# An antibody Fv against an archaeal DUF5710 domain

An aspartate on one of the target's helices, just past a tyrosine-bearing loop, sat among the basic side chains of the starting antibody. The target was a DUF5710 domain-containing protein from an archaeon, and the binder was an Fv with a heavy chain (HC) and a light chain (LC). None of these antibodies was made or assayed, so all structures and binding effects are computed.

Target sequence: MTLNYKKSENIFVLKCSFSEKNQAKDTGFHWNPTKKWWWTKNVESASLFSGYANDATLEYLVEELKKIQKNRGF

Starting Fv: VH: EVQLVESGGGVVQPGRSLRLSCAASEFNIESRDIHWVRQAPGKGLEWVALIQGVLNKQYYADSVKGRFTISRDNSKNTLYLQMNSLRAEDTAVYYCARIIRSSNEDNYGKGVWGQGTTVTVSS VL: EIVMTQSPAFMSATPGDKVNISCKASQDINRHLNWYQQKPGEAAIFIIQEASTLVPGISPRFSGSGYGTDFTLTINNIESEDAAYYFCLQVNNYRFTFGGGTKVEIK

This is the structural model for those sequences.
């Protein structure tokens, strides 16, 4: 399983096996049948899979979660 | 060099508490899955606890749940294991570890284990 | 809980041998299995990621295979420095479990 942020499309992409599809579906990822990947724009949903992310995706998740926390504190 | 260094081990009586530390260098523990793993004398390895990713979600082995608490201080780049109500069976070398779960090529070889700290629970 | 059953518990090998170590999961874990080497008095060393991916810097004499429930670590042309405790770890969920380990001795 891999989680990658695709900056050009502003989405998080989760690649997983067929046996893992319910993990993606149950957290609100959408299936792209052409690209054959699961995707979301939702930072909190993507953060549930941060253990599968590369370092660049982790840095982006941290930055975005900090923004969400600041906005809620206003 | 990426390193994890454990400290805080010692000899304590049953029912007492101990706090272990794991200092990370050359990478930030913020956002990463960091584990505690232990090995009793002459025994195999046992997974103990995990603090998960950017959400700081905590997971525990059934053998320690309710007694141990994993936490981290991102400003000190340090992981902690608070061990309460210690028992003789908690006697082990305790390792902190970055355990890689991802198939991402960027993560290949980034798993690292500390050298361990020894906890002895004895009357 | 996913139980990992590792075999054999012990083996003795001669330099140049090919050695196989088995790890079986109690349920499907896809390829989410890591292999580690631990020499006496030392921390474990990561050798195989995700069933079959060799960790950078690890000798290509090591290889891994398997999918689902049955996994194998292979050491080709075994050397005296490979004498160690070997174990698998399933990383399919957040309730991680180790195999019981295999002690490999070299004669």
């Amino acid at each position: 399983m891999t989680l990658n942020y695709k900056k050009s499309e502003n989405i998080f992409v989760l690649k997983c096996s067929f046996s893992e599809k319910n993990q993606a579906k149950d957290t609100g990822f959408h299936w792209n049948p052409t690209k054959k990947w699961w995707w979301t724009k939702n930072v909190e949903s993507a953060s549930l899979f941060s253990g599968y992310a590369n370092d660049a995706t982790l840095e982006y998740l941290v930055e975005e979660l900090k923004k969400i926390q600041k906005n809620r504190g206003f | 060099e990426v390193q994890l260094v454990e400290s805080g081990g010692g000899v304590v009586q049953p029912g007492r508490s101990l706090r272990l530390s794991c200092a990370a260098s050359e990478f930030n523990i913020e956002s990463r899955d960091i584990h505690w793993v232990r090995q009793a004398p002459g025994k195999g390895l046992e997974w103990v606890a995990l603090i998960q990713g950017v959400l700081n979600k905590q997971y525990y082995a059934d053998s320690v749940k309710g007694r141990f608490t994993i936490s981290r201080d991102n400003s000190k780049n340090t992981l902690y294991l608070q061990m309460n109500s210690l028992r003789a069976e908690d006697t082990a070398v305790y390792y902190c570890a970055r355990i890689i779960r991802s198939s991402n090529e960027d993560n290949y070889g980034k798993g690292v284990w500390g050298q361990g700290t020894t906890v002895t629970v004895s009357s | 809980e996913i139980v990992m059953t590792q075999s054999p518990a012990f083996m003795s090998a001669t330099p140049g041998d090919k050695v196989n170590i088995s790890c079986k999961a109690s349920q499907d874990i896809n390829r989410h299995l890591n292999w580690y080497q631990q020499k006496p008095g030392e921390a474990a060393i990561f050798i195989i990621q995700e069933a079959s991916t060799l960790v950078p810097g690890i000798s290509p004499r090591f290889s891994g295979s398997g999918y689902g429930t049955d996994f194998t670590l292979t050491i080709n042309n075994i050397e005296s420095e490979d004498a160690a405790y070997y174990f698998c770890l399933q990383v399919n969920n957040y309730r991680f479990t180790f195999g019981g380990g295999t002690k490999v001795e070299i004669k």

Numbering runs sequentially along each chain, and residues without an HC or LC label belong to the target. Its aspartate, Asp55, formed salt bridges with HC Arg32, Arg98 and Lys110. CDR-H3 followed the loop from Tyr52 to Asn54, while CDR-H1 and CDR-H2 covered a helical patch including Leu48, Leu58, Leu61 and Val62. Each design was built from and compared with the reference, meaning the best design up to that point.

## CDR-H1, CDR-H2 and the helical patch

The first design carried HC N56D in CDR-H2, and its predicted effect was positive. Neither asparagine nor aspartate had a steady target contact here, although HC Asn104 newly rested against Asn54. The contacts did not clearly explain the gain. This design became the reference.

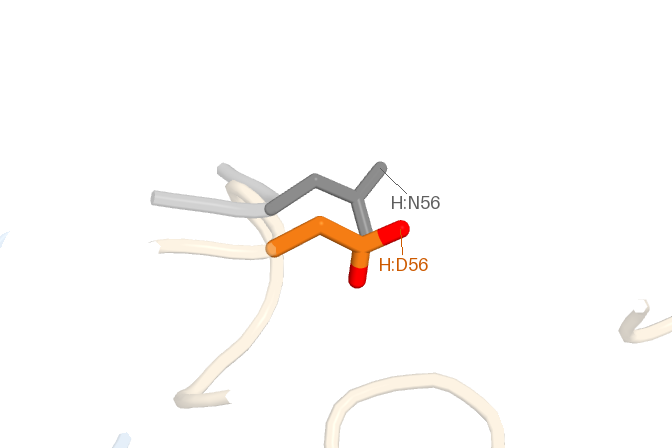
HC N56D, with the old side chain in gray and the new in orange; target residues, blue in these close-ups, were too distant to draw. Each close-up shows one of several predicted models, with close polar atoms joined by dashes; a bond that most other predictions lack is treated as absent in the text.

HC R32Y with HC Q52H had a strongly negative predicted effect. In CDR-H1, HC Arg32 had paired with Asp55 and Glu59 and leaned on Leu58, whereas HC Gln52 in CDR-H2 only grazed Ser50 and Gly51. The variant could not be placed reliably on the target. Losing a positive charge beside acidic residues was a plausible cause, but the histidine may have contributed.

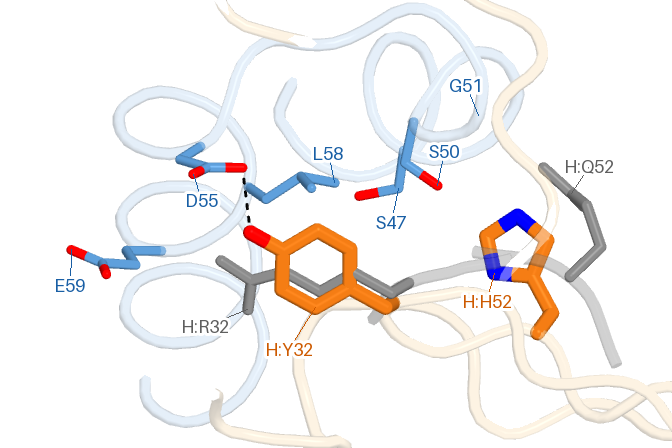
HC R32Y and Q52H, with target Ser50, Gly51, Asp55, Leu58 and Glu59.

For HC L55Q alone, the predicted effect was negative. This CDR-H2 leucine had lain against Ser47 and Leu48, and glutamine exchanged that packing for a hydrogen bond to Ser47. An amide must shed water to enter an interface, and the new bond probably did not repay the loss of nonpolar contact.

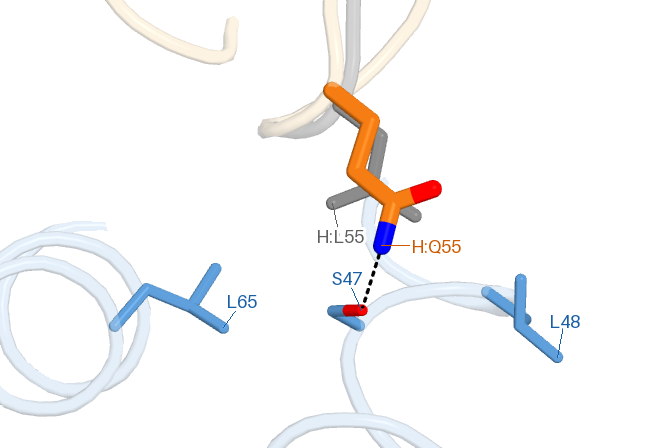
HC L55Q, with target Ser47, Leu48 and Leu65.

Combining HC V54D, R98L and R101K gave a large negative predicted effect. HC Val54 in CDR-H2 had nestled among Ser47, Ser50, Leu61, Val62 and Leu65. In CDR-H3, HC Arg98 had paired with Asp55, and HC Arg101 had both lain against Tyr52 and hydrogen-bonded to it. No dependable pose emerged. A carboxylate in a greasy patch, a lost salt bridge and the removal of arginine's flat guanidinium group were all possible causes.

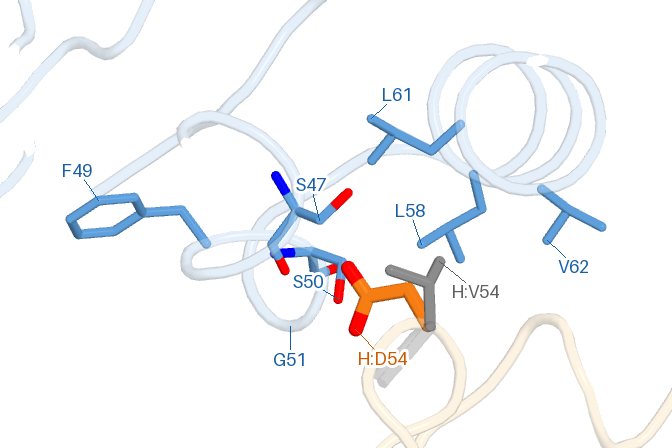
HC V54D laid onto the earlier design's pose, with target Ser47, Ser50, Leu58, Leu61 and Val62.

The next design joined HC S31W, HC N107T and LC Y94F, and the predicted effect came out negative. In CDR-H1, tryptophan extended the serine's contact with Leu58 to Val62, but HC Glu30 lost its packing on Val62 and HC Val54 came away from Leu61. In CDR-H3, threonine lacked the asparagine's hydrogen bond to the Ala53 backbone. LC position 94 had no steady contact either way. Crowding by the indole or the missing bond could have been responsible.

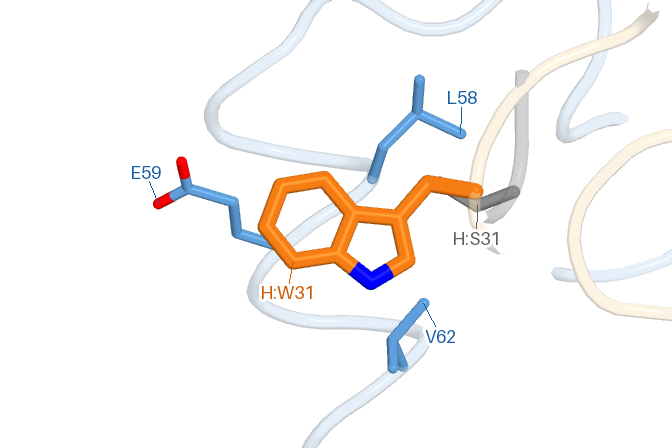
HC S31W, with target Leu58, Glu59 and Val62.

## CDR-H3, the Tyr52 loop and Asp55

HC N28S, N104F and N107P together were strongly negative in the prediction. HC Asn28 had no steady contact, but HC Asn104 had touched Thr2 and Asn54 and hydrogen-bonded to Asn4 and the Tyr52 backbone. HC Asn107 had bonded to the Ala53 backbone. Phenylalanine and proline side chains cannot make such bonds, and proline also restricts a loop's shape. Either might explain why the complex could not be modelled with confidence.

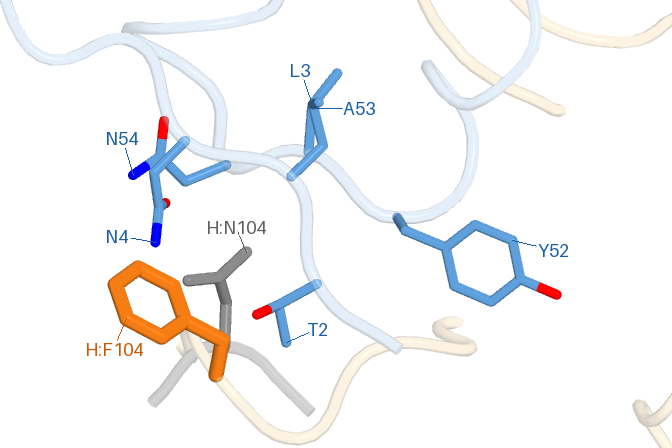
HC N104F, with target Thr2, Asn4, Tyr52, Ala53 and Asn54.

A positive predicted effect followed from HC G109N in CDR-H3. Neither residue held a steady target contact. Around it, HC Asn107 gained a hydrogen bond to the Asp55 backbone and HC Arg32 settled against Glu59, while HC Asp106 lost its bond to Asn54. Replacing a flexible glycine may have favored a useful loop shape. The swap joined N56D in the reference.

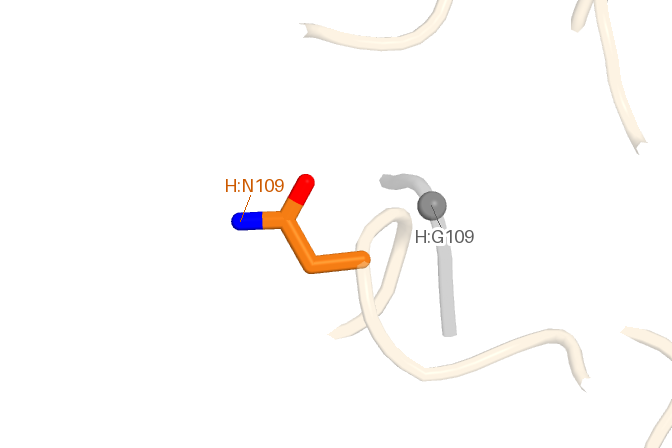
HC G109N, with no target residue near enough to draw.

With HC S31K and R98N, the predicted effect was heavily negative. The lysine kept contact with Leu58 and formed a salt bridge to Glu59, but no longer touched Val62. Asparagine at HC 98 gave up the Asp55 salt bridge and found no other partner. HC Arg32 also lost its pairing with Glu59, so the lysine seemed merely to take over an existing interaction while Asp55 lost one. New hydrogen bonds from HC Gln52 to Ser47 and Ser50 did not compensate.

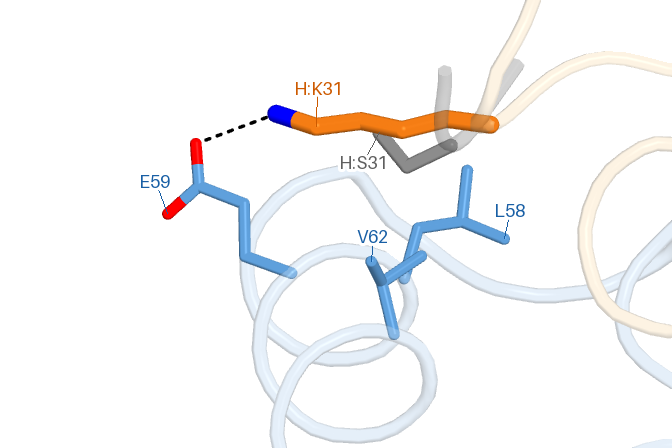
HC S31K, with target Leu58, Glu59 and Val62.

The single swap HC E105P in CDR-H3 had a negative predicted effect. This position lacked steady contacts before and after. HC Ser103 gained a hydrogen bond to the Met1 backbone, but HC Val54 slipped off Leu58 and Val62, and HC Arg32 packed less against Glu59. Proline may have reshaped the loop enough to shift how the Fv sat on the helix.

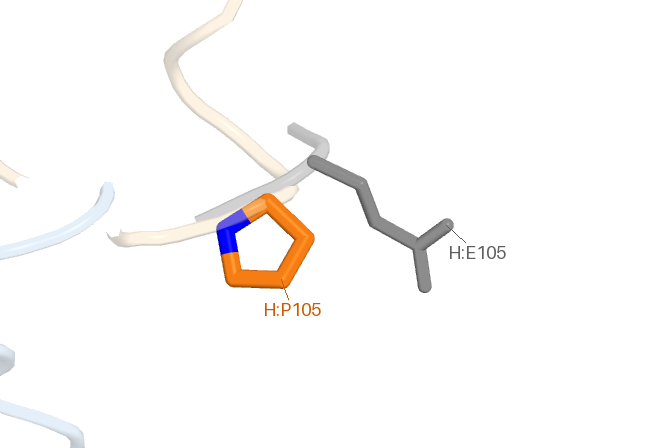
HC E105P, with no target residue within drawing range.

Pairing HC R98V with HC S102M produced a large negative predicted effect. Valine could not replace the arginine's salt bridge to Asp55. HC Ser102 had sat against Tyr52 and hydrogen-bonded to its backbone, a role ill suited to a longer, nonpolar methionine. The variant had no trustworthy pose. Like the earlier designs lacking HC Arg98, it pointed to that charge as important, though the position was never changed alone.

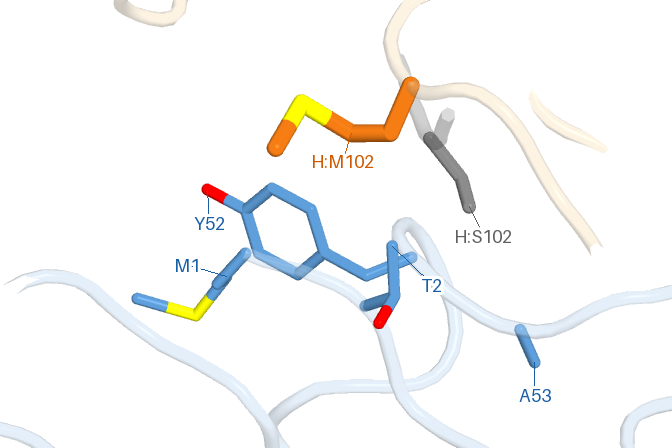
HC S102M, with target Met1, Thr2, Tyr52 and Ala53.

## The light chain and neighboring heavy-chain contacts

For HC R32K with LC Y94E, the predicted effect was positive. Lysine stayed against Asp55 and Leu58 but made neither of the arginine's salt bridges and left Glu59. In CDR-L3, the tyrosine had only brushed Leu48 and Gly51, and glutamate had no steady contact. These changes did not account for the gain, but they showed that salt bridges from HC 32 were dispensable in this setting. Both swaps entered the reference.

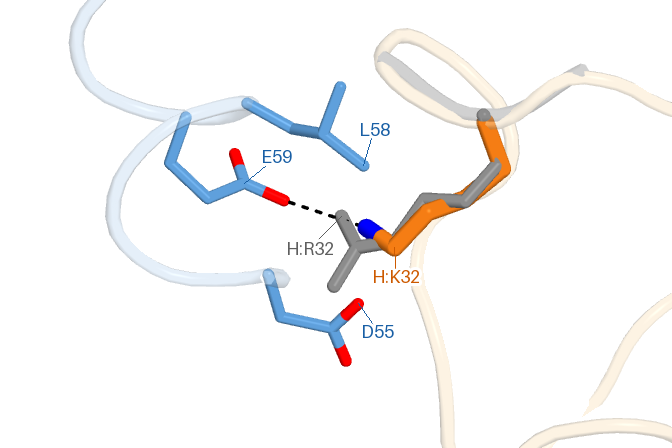
HC R32K, with target Asp55, Leu58 and Glu59.

HC N107D, HC G111E and LC T53N jointly had a positive predicted effect. The aspartate remained against Asn54 but lost the hydrogen bond to the Ala53 backbone. HC 111 in CDR-H3 and LC 53 in CDR-L2 had no steady contacts before or after. HC Ser103 gained hydrogen bonds to the Met1 backbone, while HC Ser102 lost its bond to Tyr52 and HC Asn104 loosened from Thr2 and Asn4. CDR-H3 appeared to have resettled, and no single swap could be credited. All three were carried into the reference.

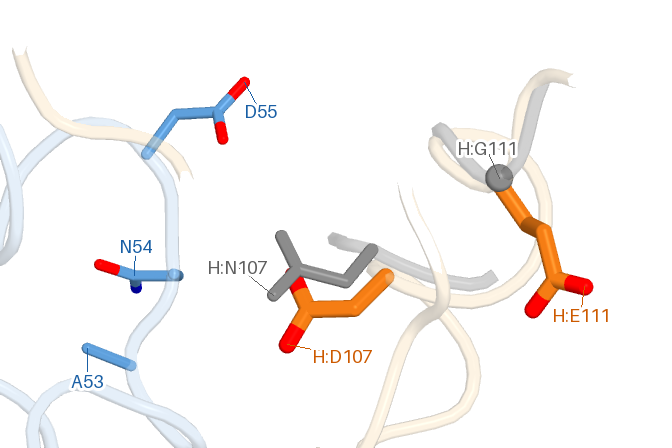
HC N107D and G111E, with target Ala53, Asn54 and Asp55.

The prediction for HC R101G, HC N104D and LC N30D was strongly negative. HC Arg101 had covered Gly51 and Tyr52 and hydrogen-bonded to the tyrosine, whereas HC Asn104 by now only skimmed Thr2. In CDR-L1, LC Asn30 had bonded to Ser19 and rested on Glu20. No reliable pose was found. Glycine presumably left Tyr52 uncovered, and an aspartate beside Glu20 may have added repulsion.

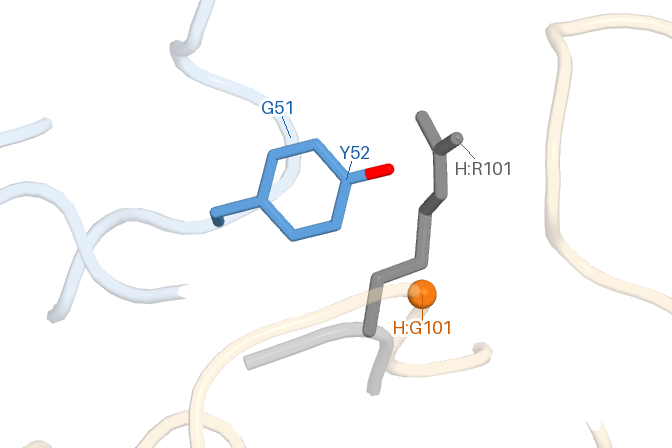
HC R101G laid onto the earlier design's pose, with target Gly51 and Tyr52.

HC S31P had an essentially neutral predicted effect. Proline touched Leu58 as serine had, although HC Lys32 and Val54 lost their contacts with that leucine. A compact residue without a hydroxyl was apparently tolerated here, and the reference kept its serine.

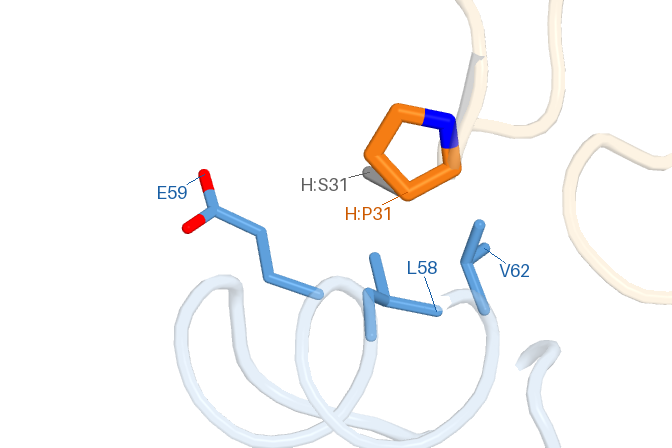
HC S31P, with target Leu58, Glu59 and Val62.

HC D107T with LC H32F gave a sharply negative predicted effect. Threonine kept the contact with Asn54. In CDR-L1, phenylalanine lay against Met1, Glu20 and Tyr52 but could not make the histidine's hydrogen bond to Glu20. HC Asn104 regained its bonds to Asn4 and Tyr52, while HC Ser103 lost its backbone-to-backbone bond with Met1. A nonpolar ring against a carboxylate may have been costly, although losing the aspartate could also have mattered.

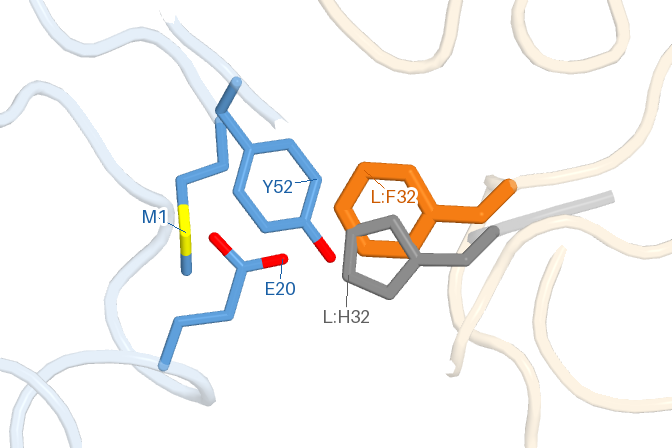
LC H32F, with target Met1, Glu20 and Tyr52.

## The interface as a whole

The best design carried HC R32K, N56D, N107D, G109N and G111E, plus LC T53N and Y94E. Its pose was confidently modelled, and its predicted effect relative to the start was strongly positive.

Its sequence: VH: EVQLVESGGGVVQPGRSLRLSCAASEFNIESKDIHWVRQAPGKGLEWVALIQGVLDKQYYADSVKGRFTISRDNSKNTLYLQMNSLRAEDTAVYYCARIIRSSNEDDYNKEVWGQGTTVTVSS VL: EIVMTQSPAFMSATPGDKVNISCKASQDINRHLNWYQQKPGEAAIFIIQEASNLVPGISPRFSGSGYGTDFTLTINNIESEDAAYYFCLQVNNERFTFGGGTKVEIK

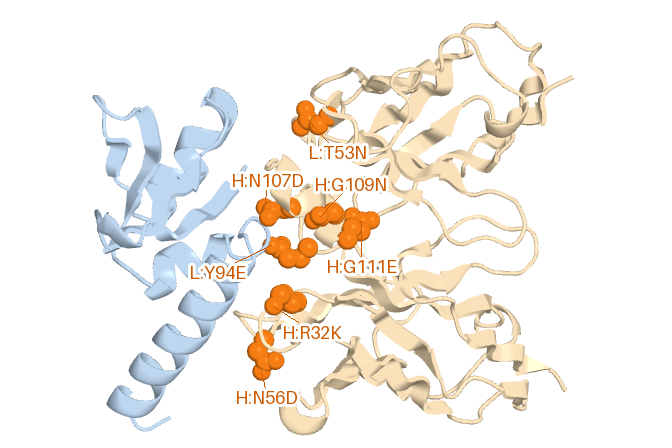
The final complex, with the target in pale blue, the binder in pale orange and side chains that differ from the start as orange spheres.

The predictions favored positive charge around Asp55, supplied by HC Arg98 and Lys110 with HC Lys32 alongside. On the helical patch they favored aliphatic side chains: HC Val54 against Leu58, Leu61 and Val62, and HC Leu55 against Leu48. A small residue sufficed at HC 31. The Tyr52 loop and the target's N-terminus were met by HC Arg101 and the small, polar HC Ser102 and Ser103, while Ser19 and Glu20 were paired with the hydrogen-bonding LC Asn30 and His32. Several retained swaps put polar or acidic residues at positions without steady contacts, for reasons that remained unclear.

Tested singly, glutamine at HC 55 and proline at HC 105 were disfavored. Combined swaps also argued, less directly, against removing HC Arg98 or Arg101, placing a charge at HC 54, enlarging HC 31, or replacing polar contacts in CDR-H3 and CDR-L1 with bulky nonpolar side chains.